A nanobody against the ribosome assembly RNA-binding protein YhbY

The binder covered a patch of YhbY, from Eubacteriales, where two helices, a strand and the C-terminal tail come together, mixing greasy side chains with charged ones. All structures and binding effects described here were computed, not measured.

Target sequence: MINGKQRAMLRKMGNRLDPTIQIGKGGINENVINEARRELFDKELVKISVLRNVPESTKQISDEIARQTGAEVVQVIGRKFVLYKRNEEEPIIML

Starting nanobody: DVQLQASGGGSVQAGGSLRLSCVASQNIDKFYFFGWYRQVPGSQRERVALIVIGMANYAGSVEGRFTISRDNAKNSIYLQMNNLKPEDSAVYYCRARDSGSYWGQGTQVTVSS

Modelled complex:
Amino acid sequence: MINGKQRAMLRKMGNRLDPTIQIGKGGINENVINEARRELFDKELVKISVLRNVPESTKQISDEIARQTGAEVVQVIGRKFVLYKRNEEEPIIML
Amino acid sequence: DVQLQASGGGSVQAGGSLRLSCVASQNIDKFYFFGWYRQVPGSQRERVALIVIGMANYAGSVEGRFTISRDNAKNSIYLQMNNLKPEDSAVYYCRARDSGSYWGQGTQVTVSS
Repeated sequence: MINGKQRAMLRKMGNRLDPTIQIGKGGINENVINEARRELFDKELVKISVLRNVPESTKQISDEIARQTGAEVVQVIGRKFVLYKRNEEEPIIML
Repeated sequence: DVQLQASGGGSVQAGGSLRLSCVASQNIDKFYFFGWYRQVPGSQRERVALIVIGMANYAGSVEGRFTISRDNAKNSIYLQMNNLKPEDSAVYYCRARDSGSYWGQGTQVTVSS
């Protein structure tokens, strides 16, 4: 679990990210999870956007994707959220 | 496919300064990660200073003394090392990442007390 100082640093990094994954009418599916895992492995951070046609709340979606990827939710702002997962083999972000 | 060339190492007295350079064979605009690592014989390579998604991030032992920067026009990443200590002696390696990971050859930094 990341602490408050670590979360604040990750939020600063997340503010600079553009979304690379969009969740639409297909919802959370295997492709979304695999893309999130790949981004987390590569960058330890990923920003995901939820399109307006999705009935679930952004928080519900962020919690579920975090659960399936083993990531932590860094922030939820509007229809976007940022996940963090340390790459235990080759960590890059120094917290 | 991407080549990184590190240079700028040398010998310096404690308290001195050095500036390391790492030149890439391609435009560095595409990389989300740049970093300097260092290694002493018998130890694992350790992270020193990184730029991750445009943000600089430092090991605690070098914070305030080292500054990582980049110059996209010159395809170069720099490490300005000030107030050097004998503990900073190591081979320094630069690294860049996109979907792949690329390492430069090392440059030796030796700090005498």

Numbering runs sequentially along each chain, not by an antibody scheme. The binder's CDR1 lay near target Asp42 and Ile92, CDR2 spanned Met13 to Met94, and CDR3 reached Asp42 and Glu90. Each candidate was built on and compared with the reference, the best design so far.

The first candidate combined M55D and Y58W in CDR2. Met55 had rested against target Lys12, Met13 and Arg16, while Tyr58 only grazed target Met94. Predicted binding was greatly reduced. No reliable complex emerged, leaving the cause unassigned.

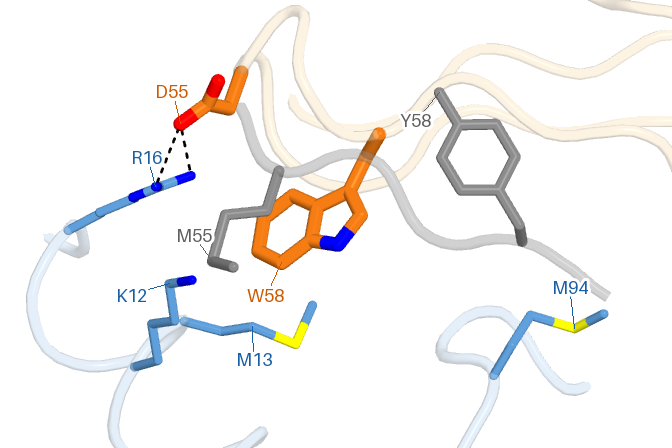
M55D and Y58W near target Lys12, Met13, Arg16 and Met94, with old side chains gray, new ones orange and target residues blue. Throughout, dashed lines are the polar contacts of just the one model drawn; the discussion ignores those that don't recur across predictions.

N57W replaced an asparagine that touched target Met94 and hydrogen-bonded to its backbone. Predicted binding was greatly improved, and this became the reference. Trp57 lay against Met94 without the hydrogen bond, suggesting that a broad ring suited the methionine better. Other contacts shifted too: binder Tyr32 reached target Ile92 and binder Val52 reached target Met13, while binder Leu50 drew away.

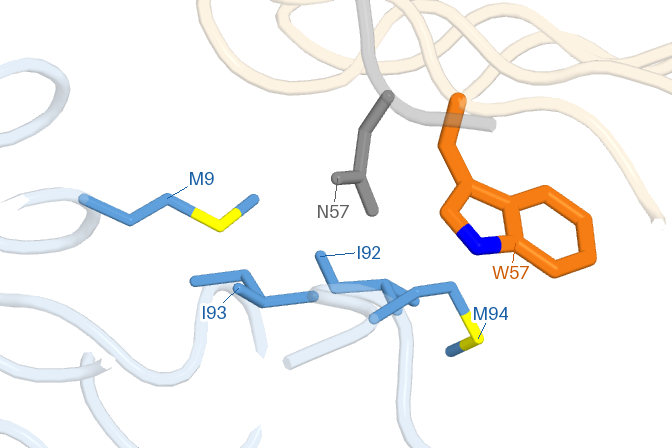
N57W beside target Ile92, Ile93 and Met94.

Next came I53L with M55G. Ile53 had nestled among target Met13, Leu17 and Leu45, and Met55 against Lys12 and Met13. The pair greatly reduced predicted binding. Leu53 kept those partners and added a backbone hydrogen bond to target Arg16, but Gly55 only brushed Arg16. Lost packing or altered branching could have been responsible.

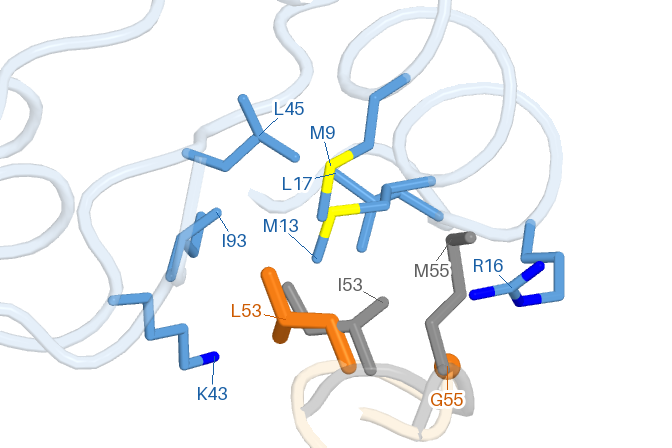
I53L and M55G near target Met13, Arg16, Leu17 and Leu45.

Y32R, F33I and R95Y arrived together. Tyr32 had contacted target Asp42, Lys43 and Ile92, hydrogen-bonding to the Asp42 backbone; Phe33 had touched Ile92, and Arg95 had formed a salt bridge with target Glu90. Predicted binding was sharply reduced. The complex could not be placed confidently, perhaps because aromatic packing and a charge pair were removed at once.

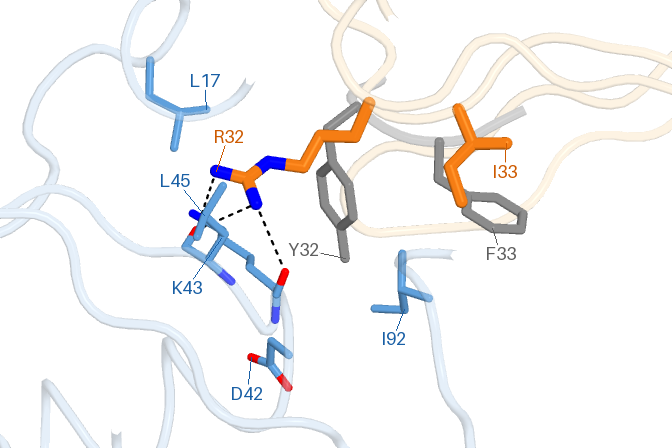
Y32R and F33I near target Asp42, Lys43 and Ile92.

V52F changed a CDR2 valine that sat against target Met13 and Ile92. On its own, it greatly reduced predicted binding. No dependable pose was found; the ring was probably too large for the space.

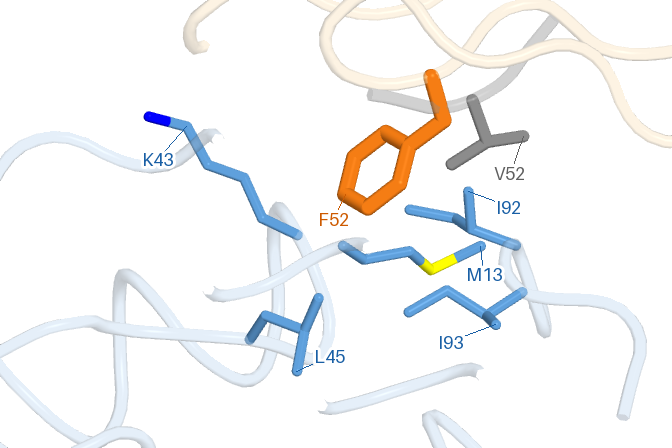
V52F near target Met13 and Ile92.

M55E was paired with D98N. Met55 had touched target Lys12 and Met13, whereas Asp98 in CDR3 had no lasting contact. Predicted binding was improved, and both mutations entered the reference. Glu55 lay along target Met9, Lys12 and Met13 and formed salt bridges with Lys12 and Arg16, while Asn98 made no steady contact. Charge pairing was a plausible reason, though this candidate did not separate the mutations.

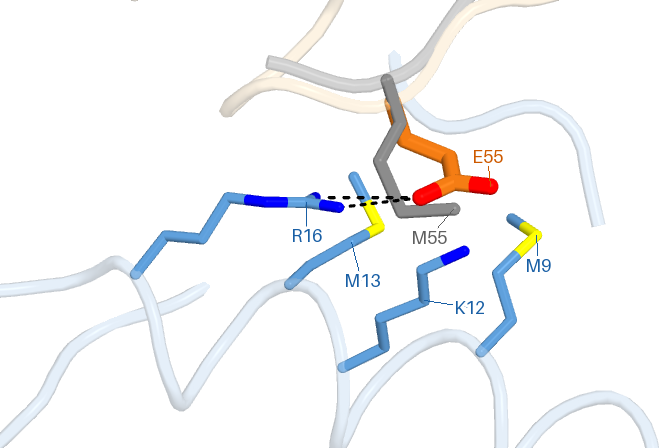
M55E beside target Met9, Lys12, Met13 and Arg16.

Another candidate carried Y32W, G54E and R95Q. Tyr32 had bonded to the target's Asp42 backbone, Gly54 had skimmed Arg16, and Arg95 had paired with Glu90. The result was much reduced predicted binding. Trp32 kept the packing without the hydrogen bond, and Glu54 leaned on Arg16. Gln95 lost Glu90, and binder Arg97 left Asp42 to pair with it. That rearrangement may have been costly.

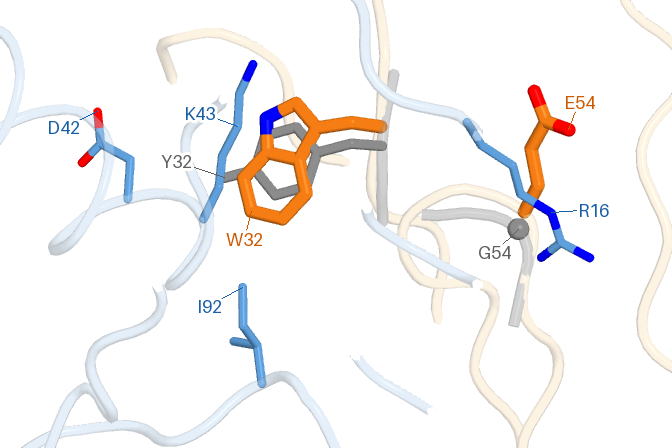
Y32W and G54E near target Arg16, Asp42, Lys43 and Ile92.

I53V shortened the side chain touching target Met13, Leu17 and Leu45. Predicted binding was reduced. Val53 kept the reference's backbone hydrogen bond to Arg16 but no longer reached Leu45, so the missing carbon probably helped fill this hydrophobic hollow.

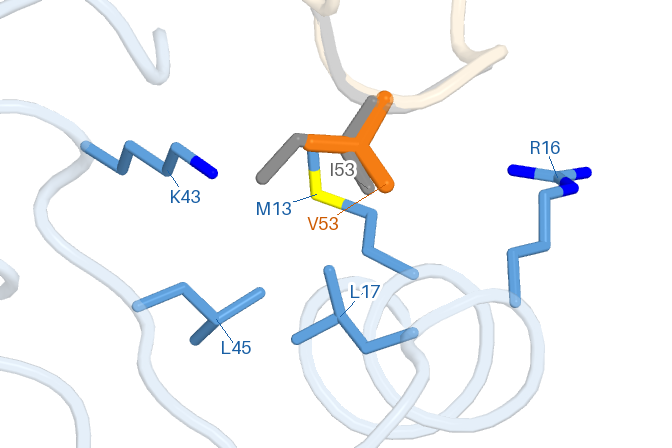
I53V near target Met13, Leu17 and Leu45.

R97H altered a CDR3 arginine hydrogen-bonded to the backbone of target Asp42. This reduced predicted binding. His97 kept the bond, and both it and binder Tyr32 gained hydrogen bonds to Asp42, so the contacts did not explain the result. Losing positive charge near an acidic patch was one possibility.

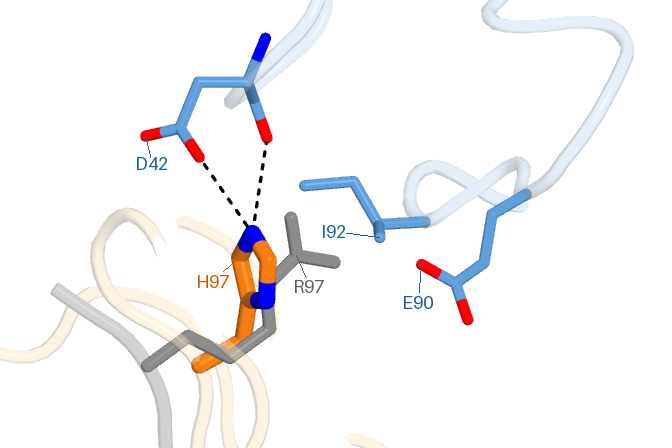
R97H near target Asp42, Glu90 and Ile92.

Y32L and I53R replaced the ring against target Asp42, Lys43 and Ile92 and the isoleucine in the hollow. Predicted binding was greatly reduced. No convincing complex formed. Burying a charge among greasy residues near target Arg16 would be unfavorable, although losing the ring may also have mattered.

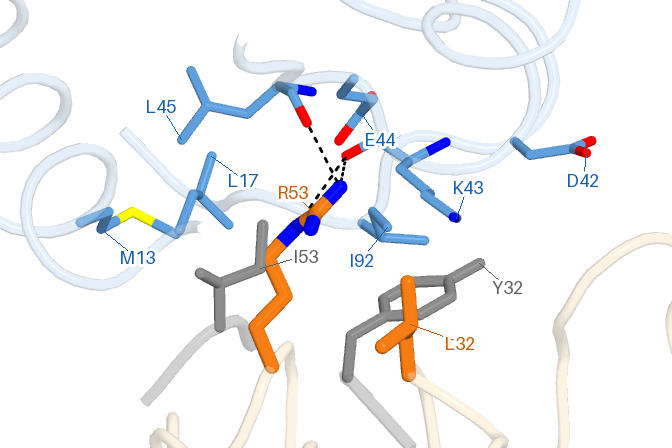
I53R and Y32L near target Met13, Leu17, Asp42, Lys43 and Leu45.

E55M restored methionine where glutamate had paired with target Lys12 and Arg16. With this reversal, predicted binding was reduced. Met55 touched only target Met13. Because Asn98 remained in the binder, the comparison isolated a benefit from Glu55, probably through its salt bridges.

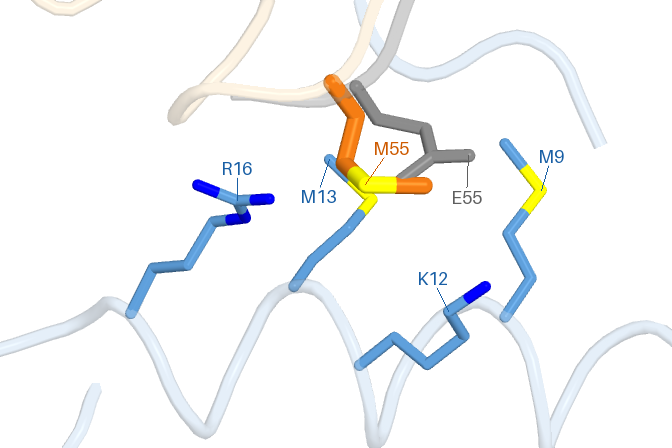
E55M beside target Met9, Lys12, Met13 and Arg16.

V52I added a carbon to the valine against target Met13 and Ile92. Predicted binding was greatly reduced. Ile52 kept both partners and also reached target Ile93, so lost contacts were not the explanation. As with phenylalanine, crowding seemed likely.

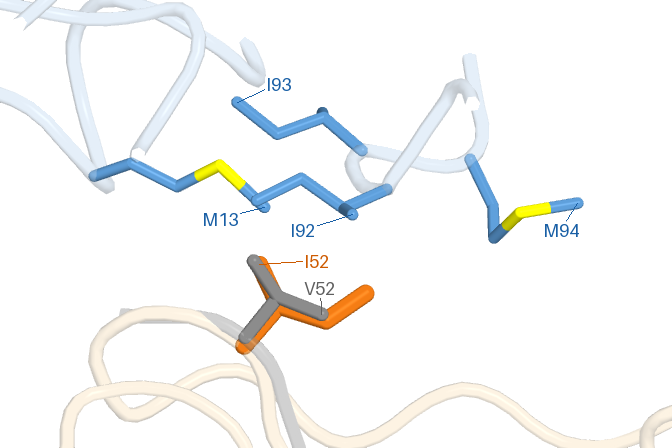
V52I near target Met13, Ile92 and Ile93.

Y32T, F33E and G54D changed the two CDR1 rings touching target Ile92 and the glycine beside target Arg16. Together they greatly reduced predicted binding. Thr32 kept the hydrogen bond to target Asp42 but stopped packing on it, Glu33 lost contact, and Asp54 met Arg16. Binder Val52 and Arg97 also switched partners. Thinner hydrophobic cover around Ile92 may have contributed.

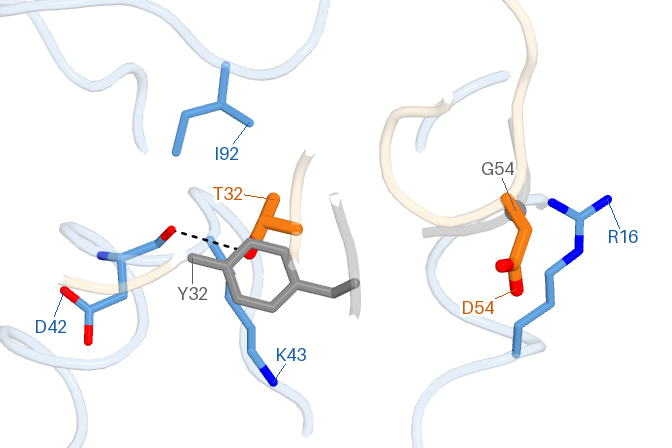
Y32T and G54D near target Arg16, Asp42, Lys43 and Ile92.

I53V and R97H were then combined, at residues that had contacted the target's hollow and Asp42 backbone respectively. Predicted binding was greatly reduced, more than by either alone. Val53 again missed target Leu45, and binder Val52 lost target Ile92, although His97 gained contact with Asp42. The costs appeared to accumulate.

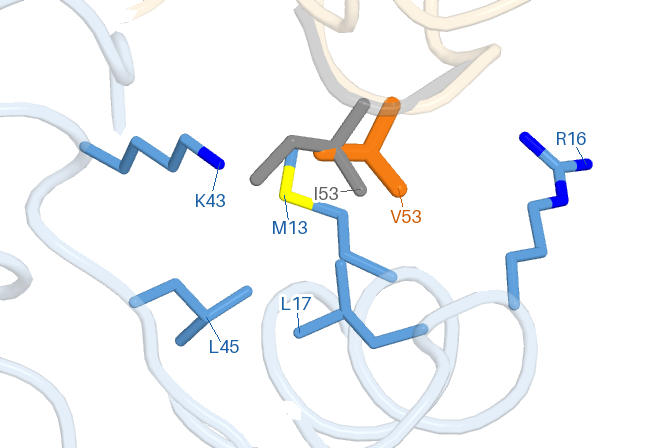
I53V near target Met13, Arg16, Leu17 and Leu45.

V52L exchanged the valine against target Met13 and Ile92 for leucine. It left predicted binding greatly reduced. No trustworthy pose emerged, consistent with a tight space that had accepted none of the larger side chains.

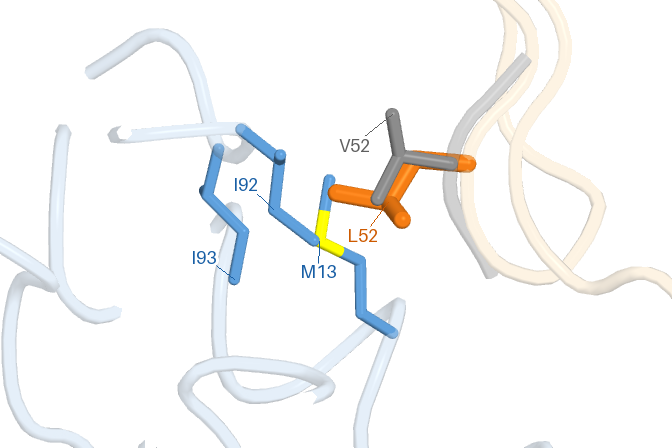
V52L near target Met13, Ile92 and Ile93.

Y32F, I53G and W57V changed residues that had bonded to target Asp42, filled the hollow and covered Met94, respectively. Predicted binding was sharply reduced. The binder had no well-defined placement, plausibly because material was stripped from across the interface.

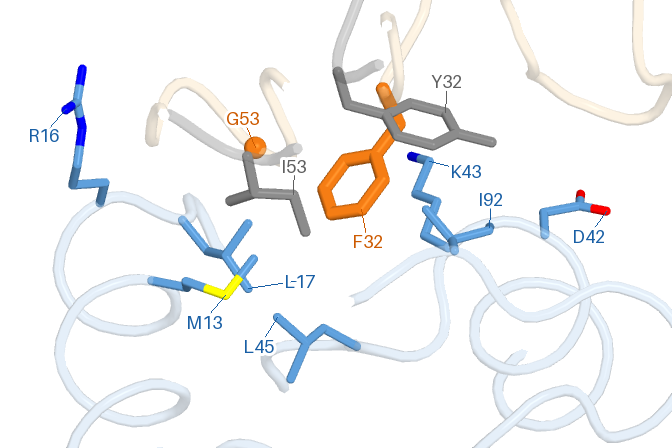
Y32F and I53G near target Met13, Leu17, Asp42, Lys43 and Leu45.

E55Y replaced the glutamate paired with target Lys12 and Arg16. Predicted binding was reduced. Tyr55 lay against Lys12, Met13 and Arg16 without salt bridges, suggesting that, as with methionine, packing could not replace the charge.

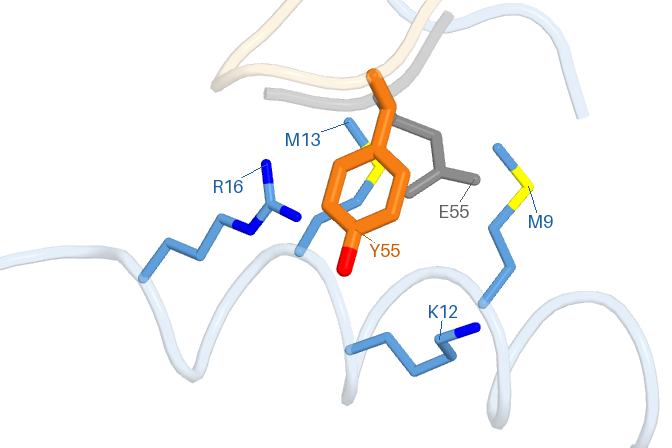
E55Y beside target Lys12, Met13 and Arg16.

K30S, Y32W and S99Y came together. Lys30 and Ser99 had no lasting contacts, while Tyr32 had touched target Asp42, Lys43 and Ile92. Predicted binding was improved, and all three joined the reference. Ser30 stayed out of contact, and Trp32 kept the packing without the backbone hydrogen bond. Tyr99 lay against target Glu39 and Asp42 and hydrogen-bonded to Glu39. The wider footprint may have helped, but no mutation was isolated.

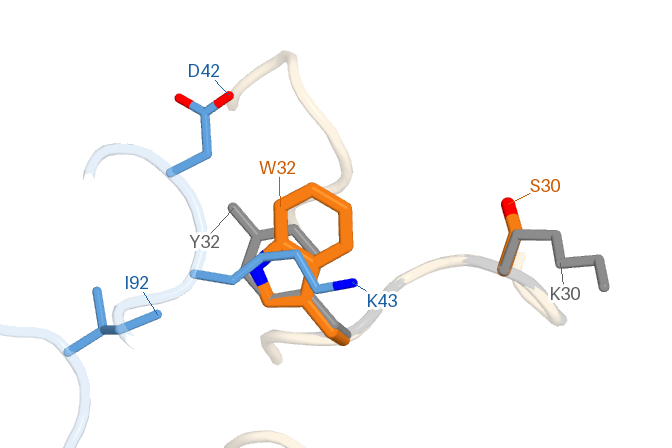
Y32W and K30S, with target Asp42, Lys43 and Ile92.

W32Y, I53A and Y99S changed the tryptophan against target Asp42, Lys43 and Ile92, the isoleucine in the hollow and the tyrosine on Glu39. Predicted binding was greatly reduced. Tyr32 shifted toward target Leu17 and bonded to the Lys43 backbone, Ala53 retained only Met13, and Ser99 lost contact. An underfilled hollow would fit the earlier valine result, though the reversals may have contributed.

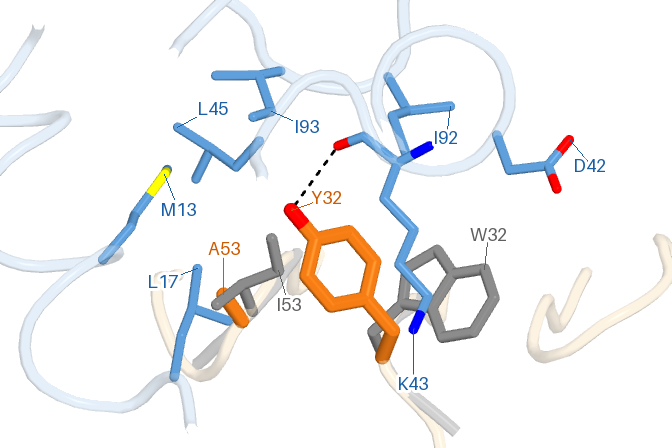
W32Y and I53A near target Met13, Leu17, Lys43, Leu45 and Ile92.

The best design overall carried K30S, Y32W, M55E, N57W, D98N and S99Y. Its modelled interface was confident, and its predicted binding was greatly improved over the start.

Final nanobody: DVQLQASGGGSVQAGGSLRLSCVASQNIDSFWFFGWYRQVPGSQRERVALIVIGEAWYAGSVEGRFTISRDNAKNSIYLQMNNLKPEDSAVYYCRARNYGSYWGQGTQVTVSS

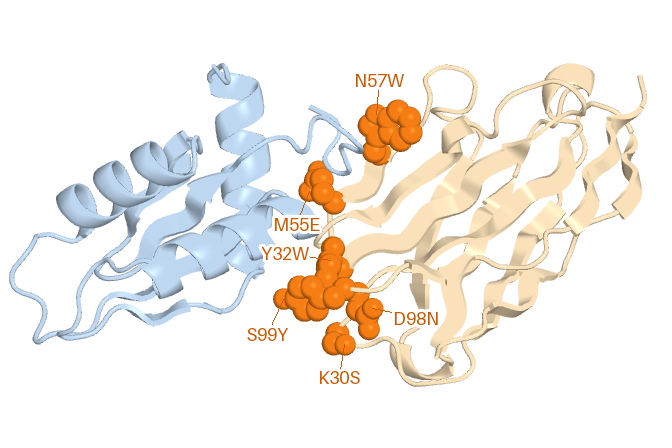
The final complex, with the target pale blue, the binder pale orange and side chains differing from the start as orange spheres.

The predictions favored a closely fitted hydrophobic core in the binder's CDR2: Val52 against target Met13 and Ile92, Ile53 reaching Leu17 and Leu45, and Trp57 covering Met94. Beside it, they favored glutamate at binder position 55, pairing with target Lys12 and Arg16. The best design also had aromatics at binder positions 32 and 33 against target Ile92, Tyr99 on target Glu39 and Asp42, and Arg95 paired with target Glu90, although these positions were only changed in combinations.

The predictions argued against enlarging binder Val52, shortening Ile53, swapping Glu55 for a neutral residue or replacing Arg97 with histidine. Acidic residues at binder position 54 appeared only in candidates with reduced predicted binding. Throughout, fit and well-placed charge seemed to matter more than simply adding contacts.